# Reshaping a minibinder for adenosylcobinamide kinase

The target is adenosylcobinamide kinase from Mogibacterium, or possibly one domain of it. Its binding site spans helices, strands and loops, mixing hydrophobic and charged side chains.

Target sequence: MMVLVTGGSGSGKSAFAEERALSFGNPNAYYAATMEVMDGESLRRVERHRQMREGKGWITLEQPRDIEDITGRIWSYDSVVLVECLTNLVANEMYREDEECENLKECIGKITGEIAAVADSVENLVVVTGDVFDDGVSAAPALRNYLQVLGNVNRELAAMADEVVEVVVGIPVYLKGDSARENSICF

Starting binder, 67 residues: SERERIRRRAIAALRRRRERFRQLKAIFGDSDDEFDIALIEFELQRFPQRIEVLRAKFGDDFLDEFR

Here is the predicted structure of the unmutated complex.
């Protein structure tokens, strides 16, 4: 099964996605971390999160780009993978070696094709993505191109996924996958 | 109450989303690029579903305050 989880910063999307992934009950749970460690502050944050994840039974795979490569480190189809997050992955793929990719359509195709390959290699995949709207929208050329790539990756993954969930202030809003509505928060 | 606090935050989140969509349309809305057109259509279609789910949780008064 493939689940796409989206929402704004601070929406609770990460907590929902982790719970959703672990609820599949697979004996092997992999956390594919896409943040690239660039400084000491980022390193401390990454290490803190790794320790918390190990306490929950996660095996962390650090993969800033070329997400398909994690399939070589997963030994069993009886696995769940949580990819966190698509916003970092898109940035890392678009801005390799400080150069923006020249062909945005090829970049979109690479990312979506590699996520599909991961989805085929494991029983369950949960992908966390961000909204193009999370931090404001700018007409600046570099940001415009990033929003175009991220938005179209989100659209293509939403079409591919079995479930699409947007988390709004901790409330899961199922945009696709009516059979999964039983997991909605009750008040 | 906690429920009312969450309700107010949900309204604020939808208002931010509405403003951001308006900004997206300003940037991409007149484009002939198939990718830009598809992006706008995808983001537009998500808005009614959010409203319907949150209205179901908080009641019809939710819509009155959101407007």
């Amino acid at each position: 099964m493939m689940v796409l989880v989206t929402g704004g910063s601070g929406s609770g999307k990460s907590a929902f996605a982790e719970e959703r992934a672990l609820s599949f009950g697979n004996p092997n749970a992999y956390y594919a971390a896409t943040m690239e460690v660039m400084d000491g502050e980022s390193l401390r944050r990454v290490e803190r999160h790794r320790q918390m994840r190990e306490g929950k039974g996660w095996i962390t795979l650090e993969q800033p780009r070329d997400i398909e490569d994690i399939t070589g480190r997963i030994w069993s189809y009886d696995s769940v993978v949580l990819v966190e997050c698509l916003t970092n992955l898109v940035a890392n793929e678009m801005y390799r070696e400080d150069e923006e990719c020249e062909n945005l359509k090829e970049c979109i195709g690479k990312i979506t094709g590699e996520i599909a390959a991961v989805a085929d290699s494991v029983e369950n995949l949960v992908v966390v993505t961000g909204d193009v709207f999370d931090d404001g929208v700018s007409a600046a050329p570099a940001l415009r191109n990033y929003l175009q790539v991220l938005g179209n990756v989100n659209r293509e993954l939403a079409a591919m996924a079995d479930e699409v969930v947007e988390v709004v202030v901790g409330i899961p809003v199922y945009l696709k996958g009516d059979s999964a509505r039983e997991n909605s928060i009750c008040f | 109450s906690e429920r009312e606090r969450i309700r107010r935050r949900a309204i604020a989140a939808l208002r931010r989303r509405r403003e951001r969509f308006r900004q997206l349309k300003a940037i991409f809305g007149d484009s002939d690029d198939e990718f830009d057109i598809a992006l706008i259509e995808f983001e537009l279609q998500r808005f009614p579903q959010r409203i319907e789910v949150l209205r179901a949780k908080f009641g019809d008064d939710f819509l009155d305050e959101f407007r």

The binder meets the site with two helices. Every structure and binding outcome here is a computer prediction, not a measurement. Each candidate carries replacements in the binder and is compared with the parent, the best design so far.

## 1. Position 17

With lysine in place of Arg17, predicted binding is much stronger. Arginine in this first-helix position forms a salt bridge with target Asp131. Lysine keeps that bridge, adds one to target Glu166 and packs against target Phe133. Its compact charged tip may fit better between the acids. This candidate becomes the parent.

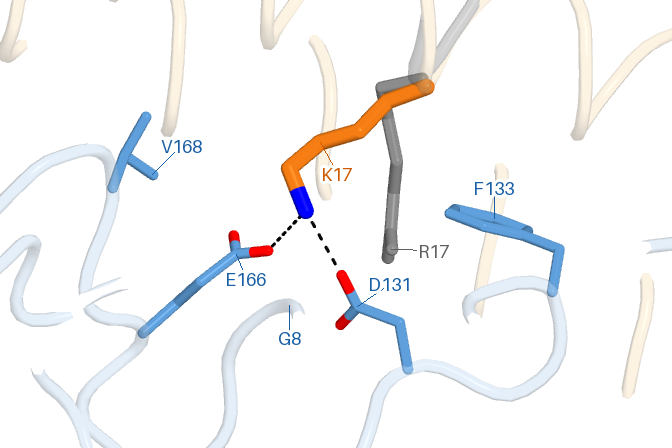
Lysine (orange) in place of Arg17 (gray), near target Asp131, Phe133 and Glu166 (blue). Here and below, any dashes link polar atoms that lie close in one sampled model; the text follows the consensus of the predictions, so the two can differ.

## 2. Position 35

Aspartate in place of Phe35 ranks lower. The ring, on the second helix, lies against target Lys105, Ile108, Gln148 and Asn152. Aspartate keeps the backbone hydrogen bond to Asn152 and pairs with Lys105, but in this parent that apparently does not repay the lost packing.

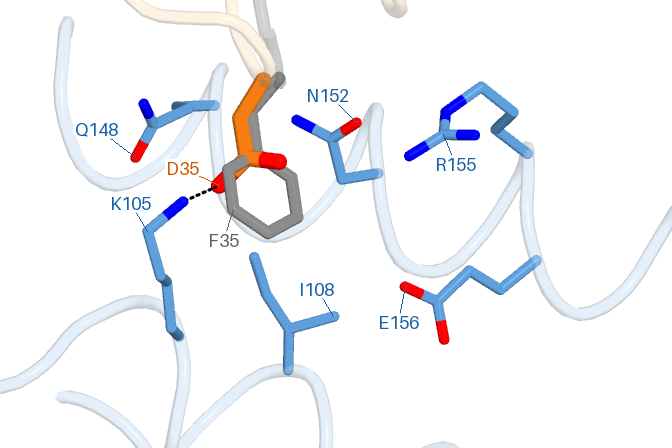
Aspartate in place of Phe35, near target Lys105, Ile108 and Asn152.

## 3. Positions 17 and 43

Arginine in place of Lys17, with aspartate in place of Glu43, ranks far lower. No reliable bound arrangement emerges, so the new contacts are unknown. Undoing the favorable lysine probably hurts, though shortening Glu43, which touches target Val132, may also contribute.

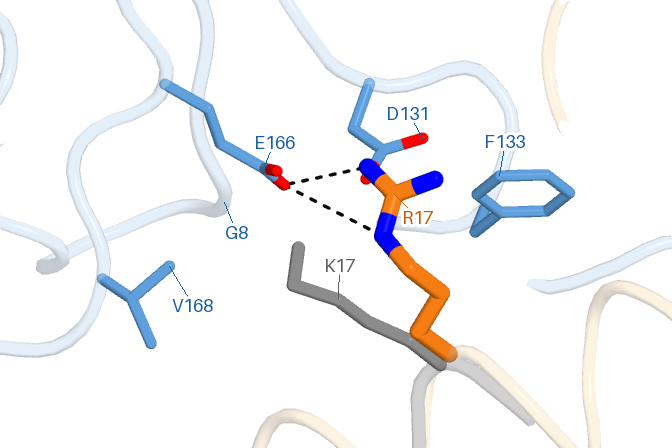
Arginine in place of Lys17, near target Asp131 and Glu166.

## 4. Positions 43 and 57

With serine in place of Glu43 and isoleucine in place of Lys57, the binder is predicted to bind much more weakly. Position 43 shifts from target Val132 to Phe133. Lysine's long chain lies along target Ile171, Asn183 and Ile185, whereas the shorter isoleucine reaches only Ile185. Either replacement could be responsible.

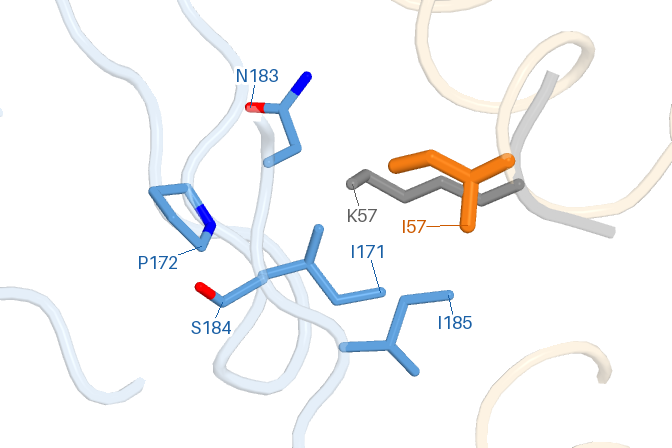
Isoleucine in place of Lys57, near target Ile171, Asn183 and Ile185.

## 5. Positions 35 and 46

Aspartate in place of Phe35, together with lysine in place of Arg46, ranks far higher. Asp35 trades the ring's packing for salt bridges to target Lys105 and Arg155, and binder Asp33 also pairs with Lys105. Position 46 gives up bridges to target Asp131 and Glu166 to rest on target Leu175. Binder Phe42 and Gln45 gain contact with target Phe187 and Ile185, respectively.

Asp35 alone ranks lower in candidate 2, so Lys46 makes the difference, perhaps by letting the second helix settle differently. Whether it would help without Asp35 is untested. Both carry forward into the new parent.

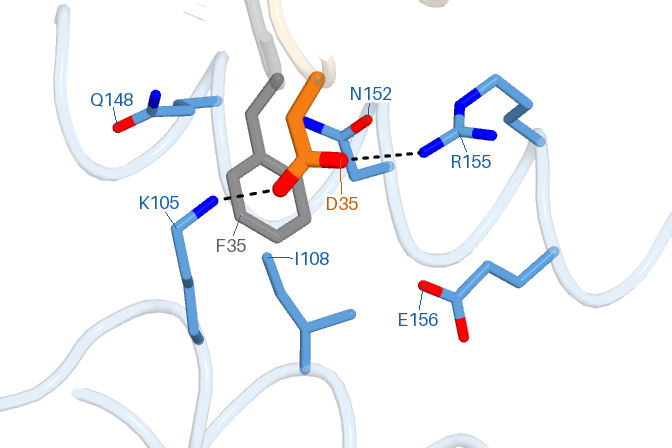
Aspartate in place of Phe35, near target Lys105 and Arg155.

## 6. Positions 23 and 53

Predicted binding is weaker with arginine in place of Gln23 and lysine in place of Val53. Position 23 stays against target Phe133. Lys53 keeps valine's contact with target Val173, adding a salt bridge to target Glu182 and a hydrogen bond to the target's Tyr174 backbone. However, binder Phe42 and Gln45 lose their contacts with target Phe187 and Ile185, which may outweigh those gains.

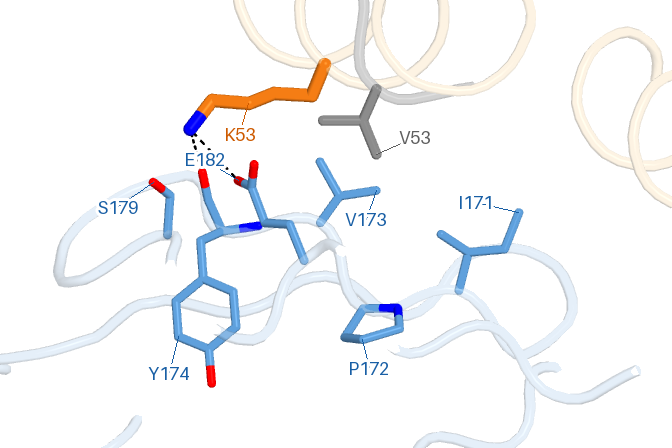
Lysine in place of Val53, near target Val173, Tyr174 and Glu182.

## 7. Positions 24 and 38

The candidate with aspartate in place of Leu24 and isoleucine in place of Ala38 ranks far lower. Position 24 still meets target Phe133, but now sets a charge against that hydrophobic ring. Position 38 stays on target Arg155 with added bulk, while binder Asp35 loses its bridge to that arginine. Either a poorly solvated charge or crowding could explain the drop.

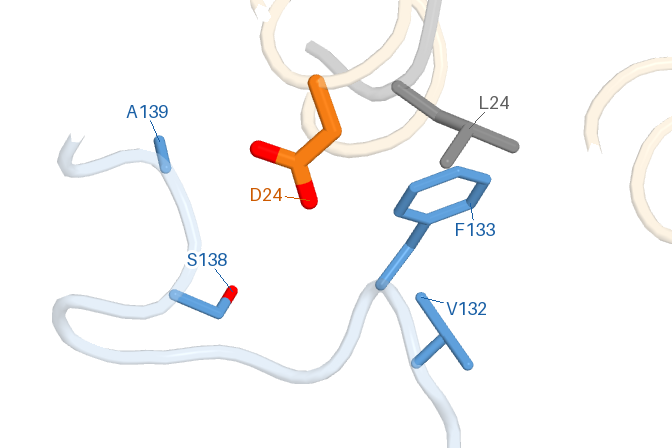
Aspartate in place of Leu24, near target Phe133 and Ala139.

## 8. Positions 9 and 20

Tyrosine in place of Arg9 and alanine in place of Arg20 leave predicted binding about the same. Tyrosine takes over the packing on target Val169. Alanine still touches target Phe133 but loses arginine's hydrogen bond to its backbone, suggesting that this bond is dispensable.

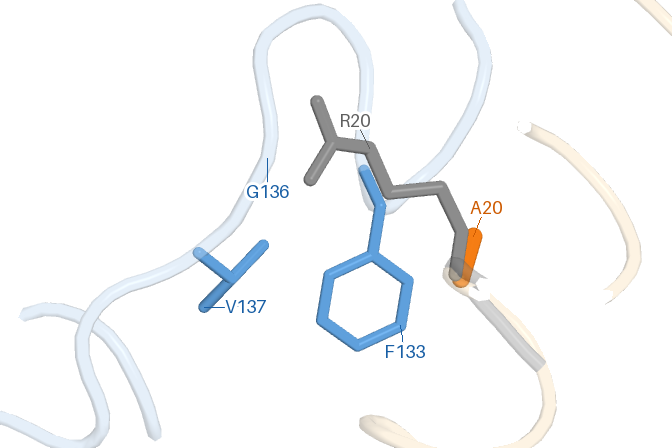
Alanine in place of Arg20, near target Phe133.

## 9. Position 20

With tyrosine in place of Arg20, the ranking hardly moves. The ring rests on target Asp131 and Phe133, and the backbone hydrogen bond again disappears. This position seems to accept very different side chains.

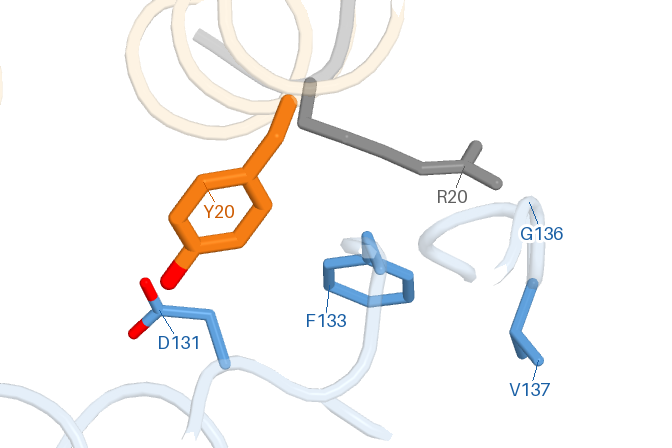
Tyrosine in place of Arg20, near target Asp131 and Phe133.

## 10. Position 45

Tyrosine in place of Gln45 makes predicted binding much weaker. Glutamine packs against target Ile185, whereas tyrosine only grazes target Leu175. Binder Phe42 also leaves target Phe187, and binder Gln49 loses its hydrogen bonds to target Asn183 and the Tyr174 backbone. The rigid ring may displace this whole stretch of the target.

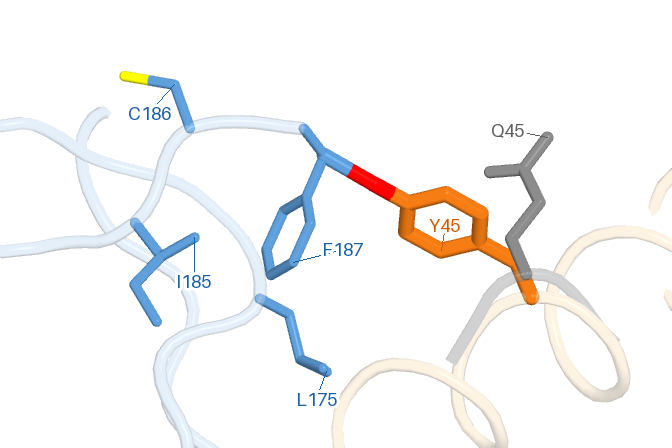
Tyrosine in place of Gln45, near target Leu175, Ile185 and Phe187.

## 11. Positions 38 and 54

With tryptophan in place of Ala38 and lysine in place of Leu54, the candidate ranks far lower. Its placement on the target is too uncertain to read. In the parent, Ala38 sits against target Arg155 and Leu54 against target Ile171. Excess bulk at the first or charge at the second could disrupt the fit.

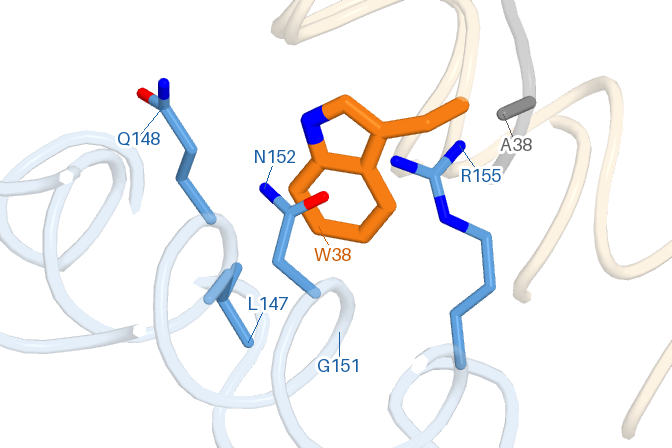
Tryptophan in place of Ala38, near target Gly151, Asn152 and Arg155.

## 12. Position 56

Glutamine in place of Ala56 ranks about level with the parent. Neither side chain makes a lasting contact with the target, which probably explains the indifference.

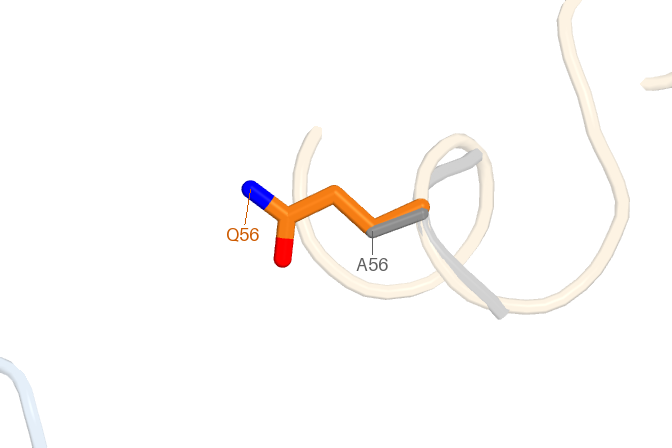
Glutamine in place of Ala56, with no target residue close enough to draw.

## 13. Positions 13 and 23

Predicted binding is essentially unchanged with glutamate in place of Ala13 and arginine in place of Gln23. Glutamate packs on target Val168, which alanine only brushes, and position 23 remains on target Phe133. Tolerance of Arg23 here points to Lys53 as the likelier liability in candidate 6.

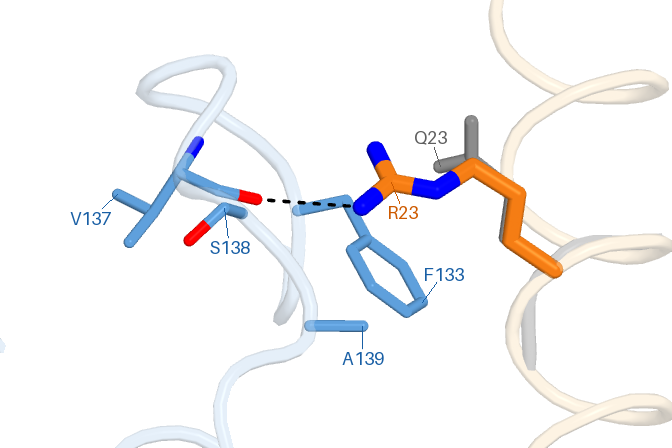
Arginine in place of Gln23, near target Phe133 and Val137.

## 14. Positions 20 and 39

Methionine in place of Arg20, with phenylalanine in place of Leu39, ranks about the same. Methionine lies on target Asp131 and Phe133 without arginine's hydrogen bond. Phenylalanine covers target Gly151, as leucine does, and also reaches target Val132. Glycine leaves an exposed patch of helix that either hydrophobic side chain seems able to fill.

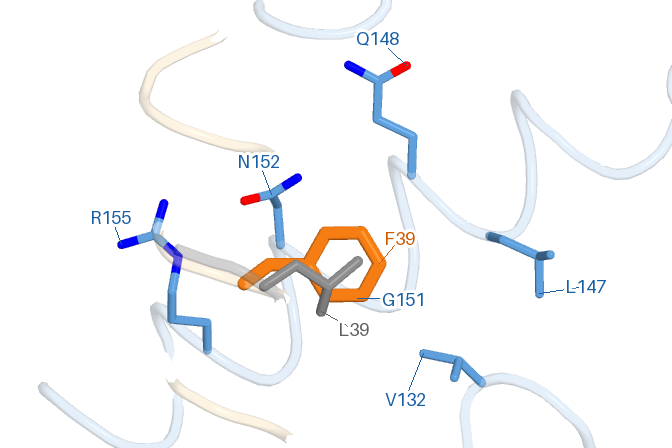
Phenylalanine in place of Leu39, near target Val132 and Gly151.

## 15. Positions 10 and 39

Given arginine in place of Ala10 and serine in place of Leu39, the binder is predicted to bind far more weakly. No dependable complex is modelled. Small, polar serine might leave target Gly151 uncovered, or arginine might crowd target Val169, which alanine scarcely reaches. The effects cannot be separated.

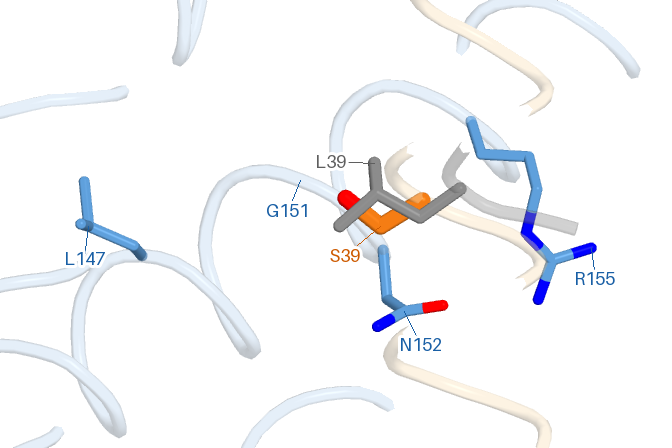
Serine in place of Leu39, near target Leu147 and Gly151.

## 16. Positions 23 and 42

Arginine in place of Gln23 and aspartate in place of Phe42 together rank far lower. Position 23 moves from target Phe133 to Ala139, hydrogen bonding to its backbone. Phe42 spans target Asn154, Arg155, Ala158 and Phe187, while aspartate touches only Arg155. Since candidate 13 tolerates Arg23, losing the ring is the likelier cause.

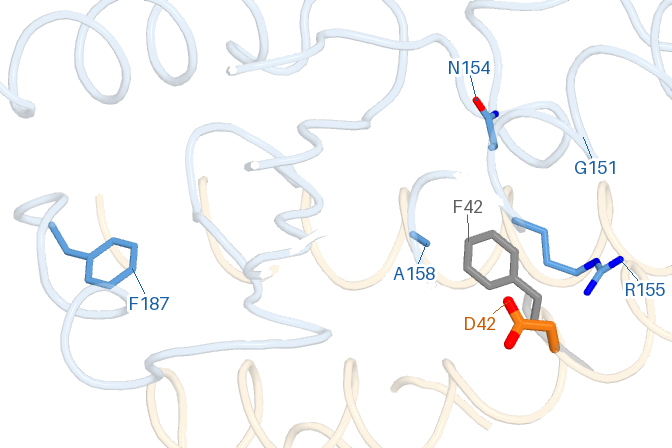
Aspartate in place of Phe42, near target Asn154, Arg155, Ala158 and Phe187.

## 17. Position 13

Glutamate in place of Ala13, on its own, leaves predicted binding about where it is. It turns glancing contact with target Val168 and Val169 into packing, but brings a negative charge near target Asp131. Those effects may cancel.

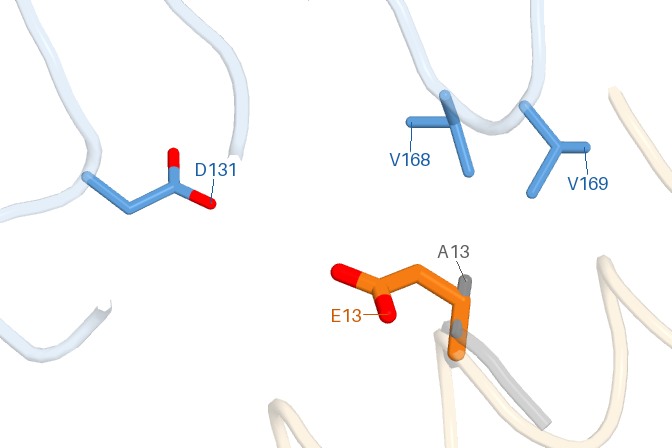
Glutamate in place of Ala13, near target Asp131, Val168 and Val169.

## What the target wants

Candidate 5 is the best overall, ranking far above the start with a confidently predicted interface. It carries lysine in place of Arg17, aspartate in place of Phe35 and lysine in place of Arg46.

Final sequence: SERERIRRRAIAALRRKRERFRQLKAIFGDSDDEDDIALIEFELQKFPQRIEVLRAKFGDDFLDEFR

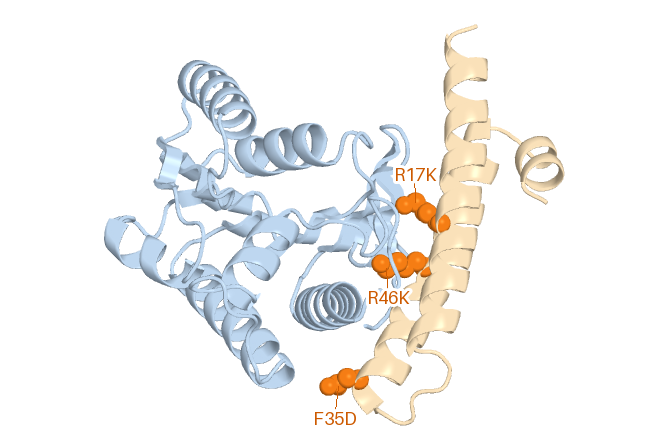
The final complex, with the target pale blue, the binder pale orange and the changed side chains as orange spheres.

The predictions favor lysine at binder position 17, between target Asp131 and Glu166. They also favor aspartate at 35, facing target Lys105 and Arg155, when it is accompanied by lysine at 46 against target Leu175. Glutamine at 45, beside target Ile185, is worth keeping.

Evidence from paired replacements is less certain. It supports an aromatic ring at binder position 42, leucine or phenylalanine at 39 over target Gly151, and a small residue at 38. It also suggests keeping Leu24 against target Phe133, and Val53, Leu54 and Lys57 along the target strand bearing Ile171 and Val173. Binder positions 9, 13, 20, 23 and 56 appear more forgiving.

The predictions argue against tyrosine at 45 and, more tentatively, against bulk at 38 or charge at 24, 42, 53 and 54. A new salt bridge is no guarantee of stronger predicted binding when nearby packing is lost.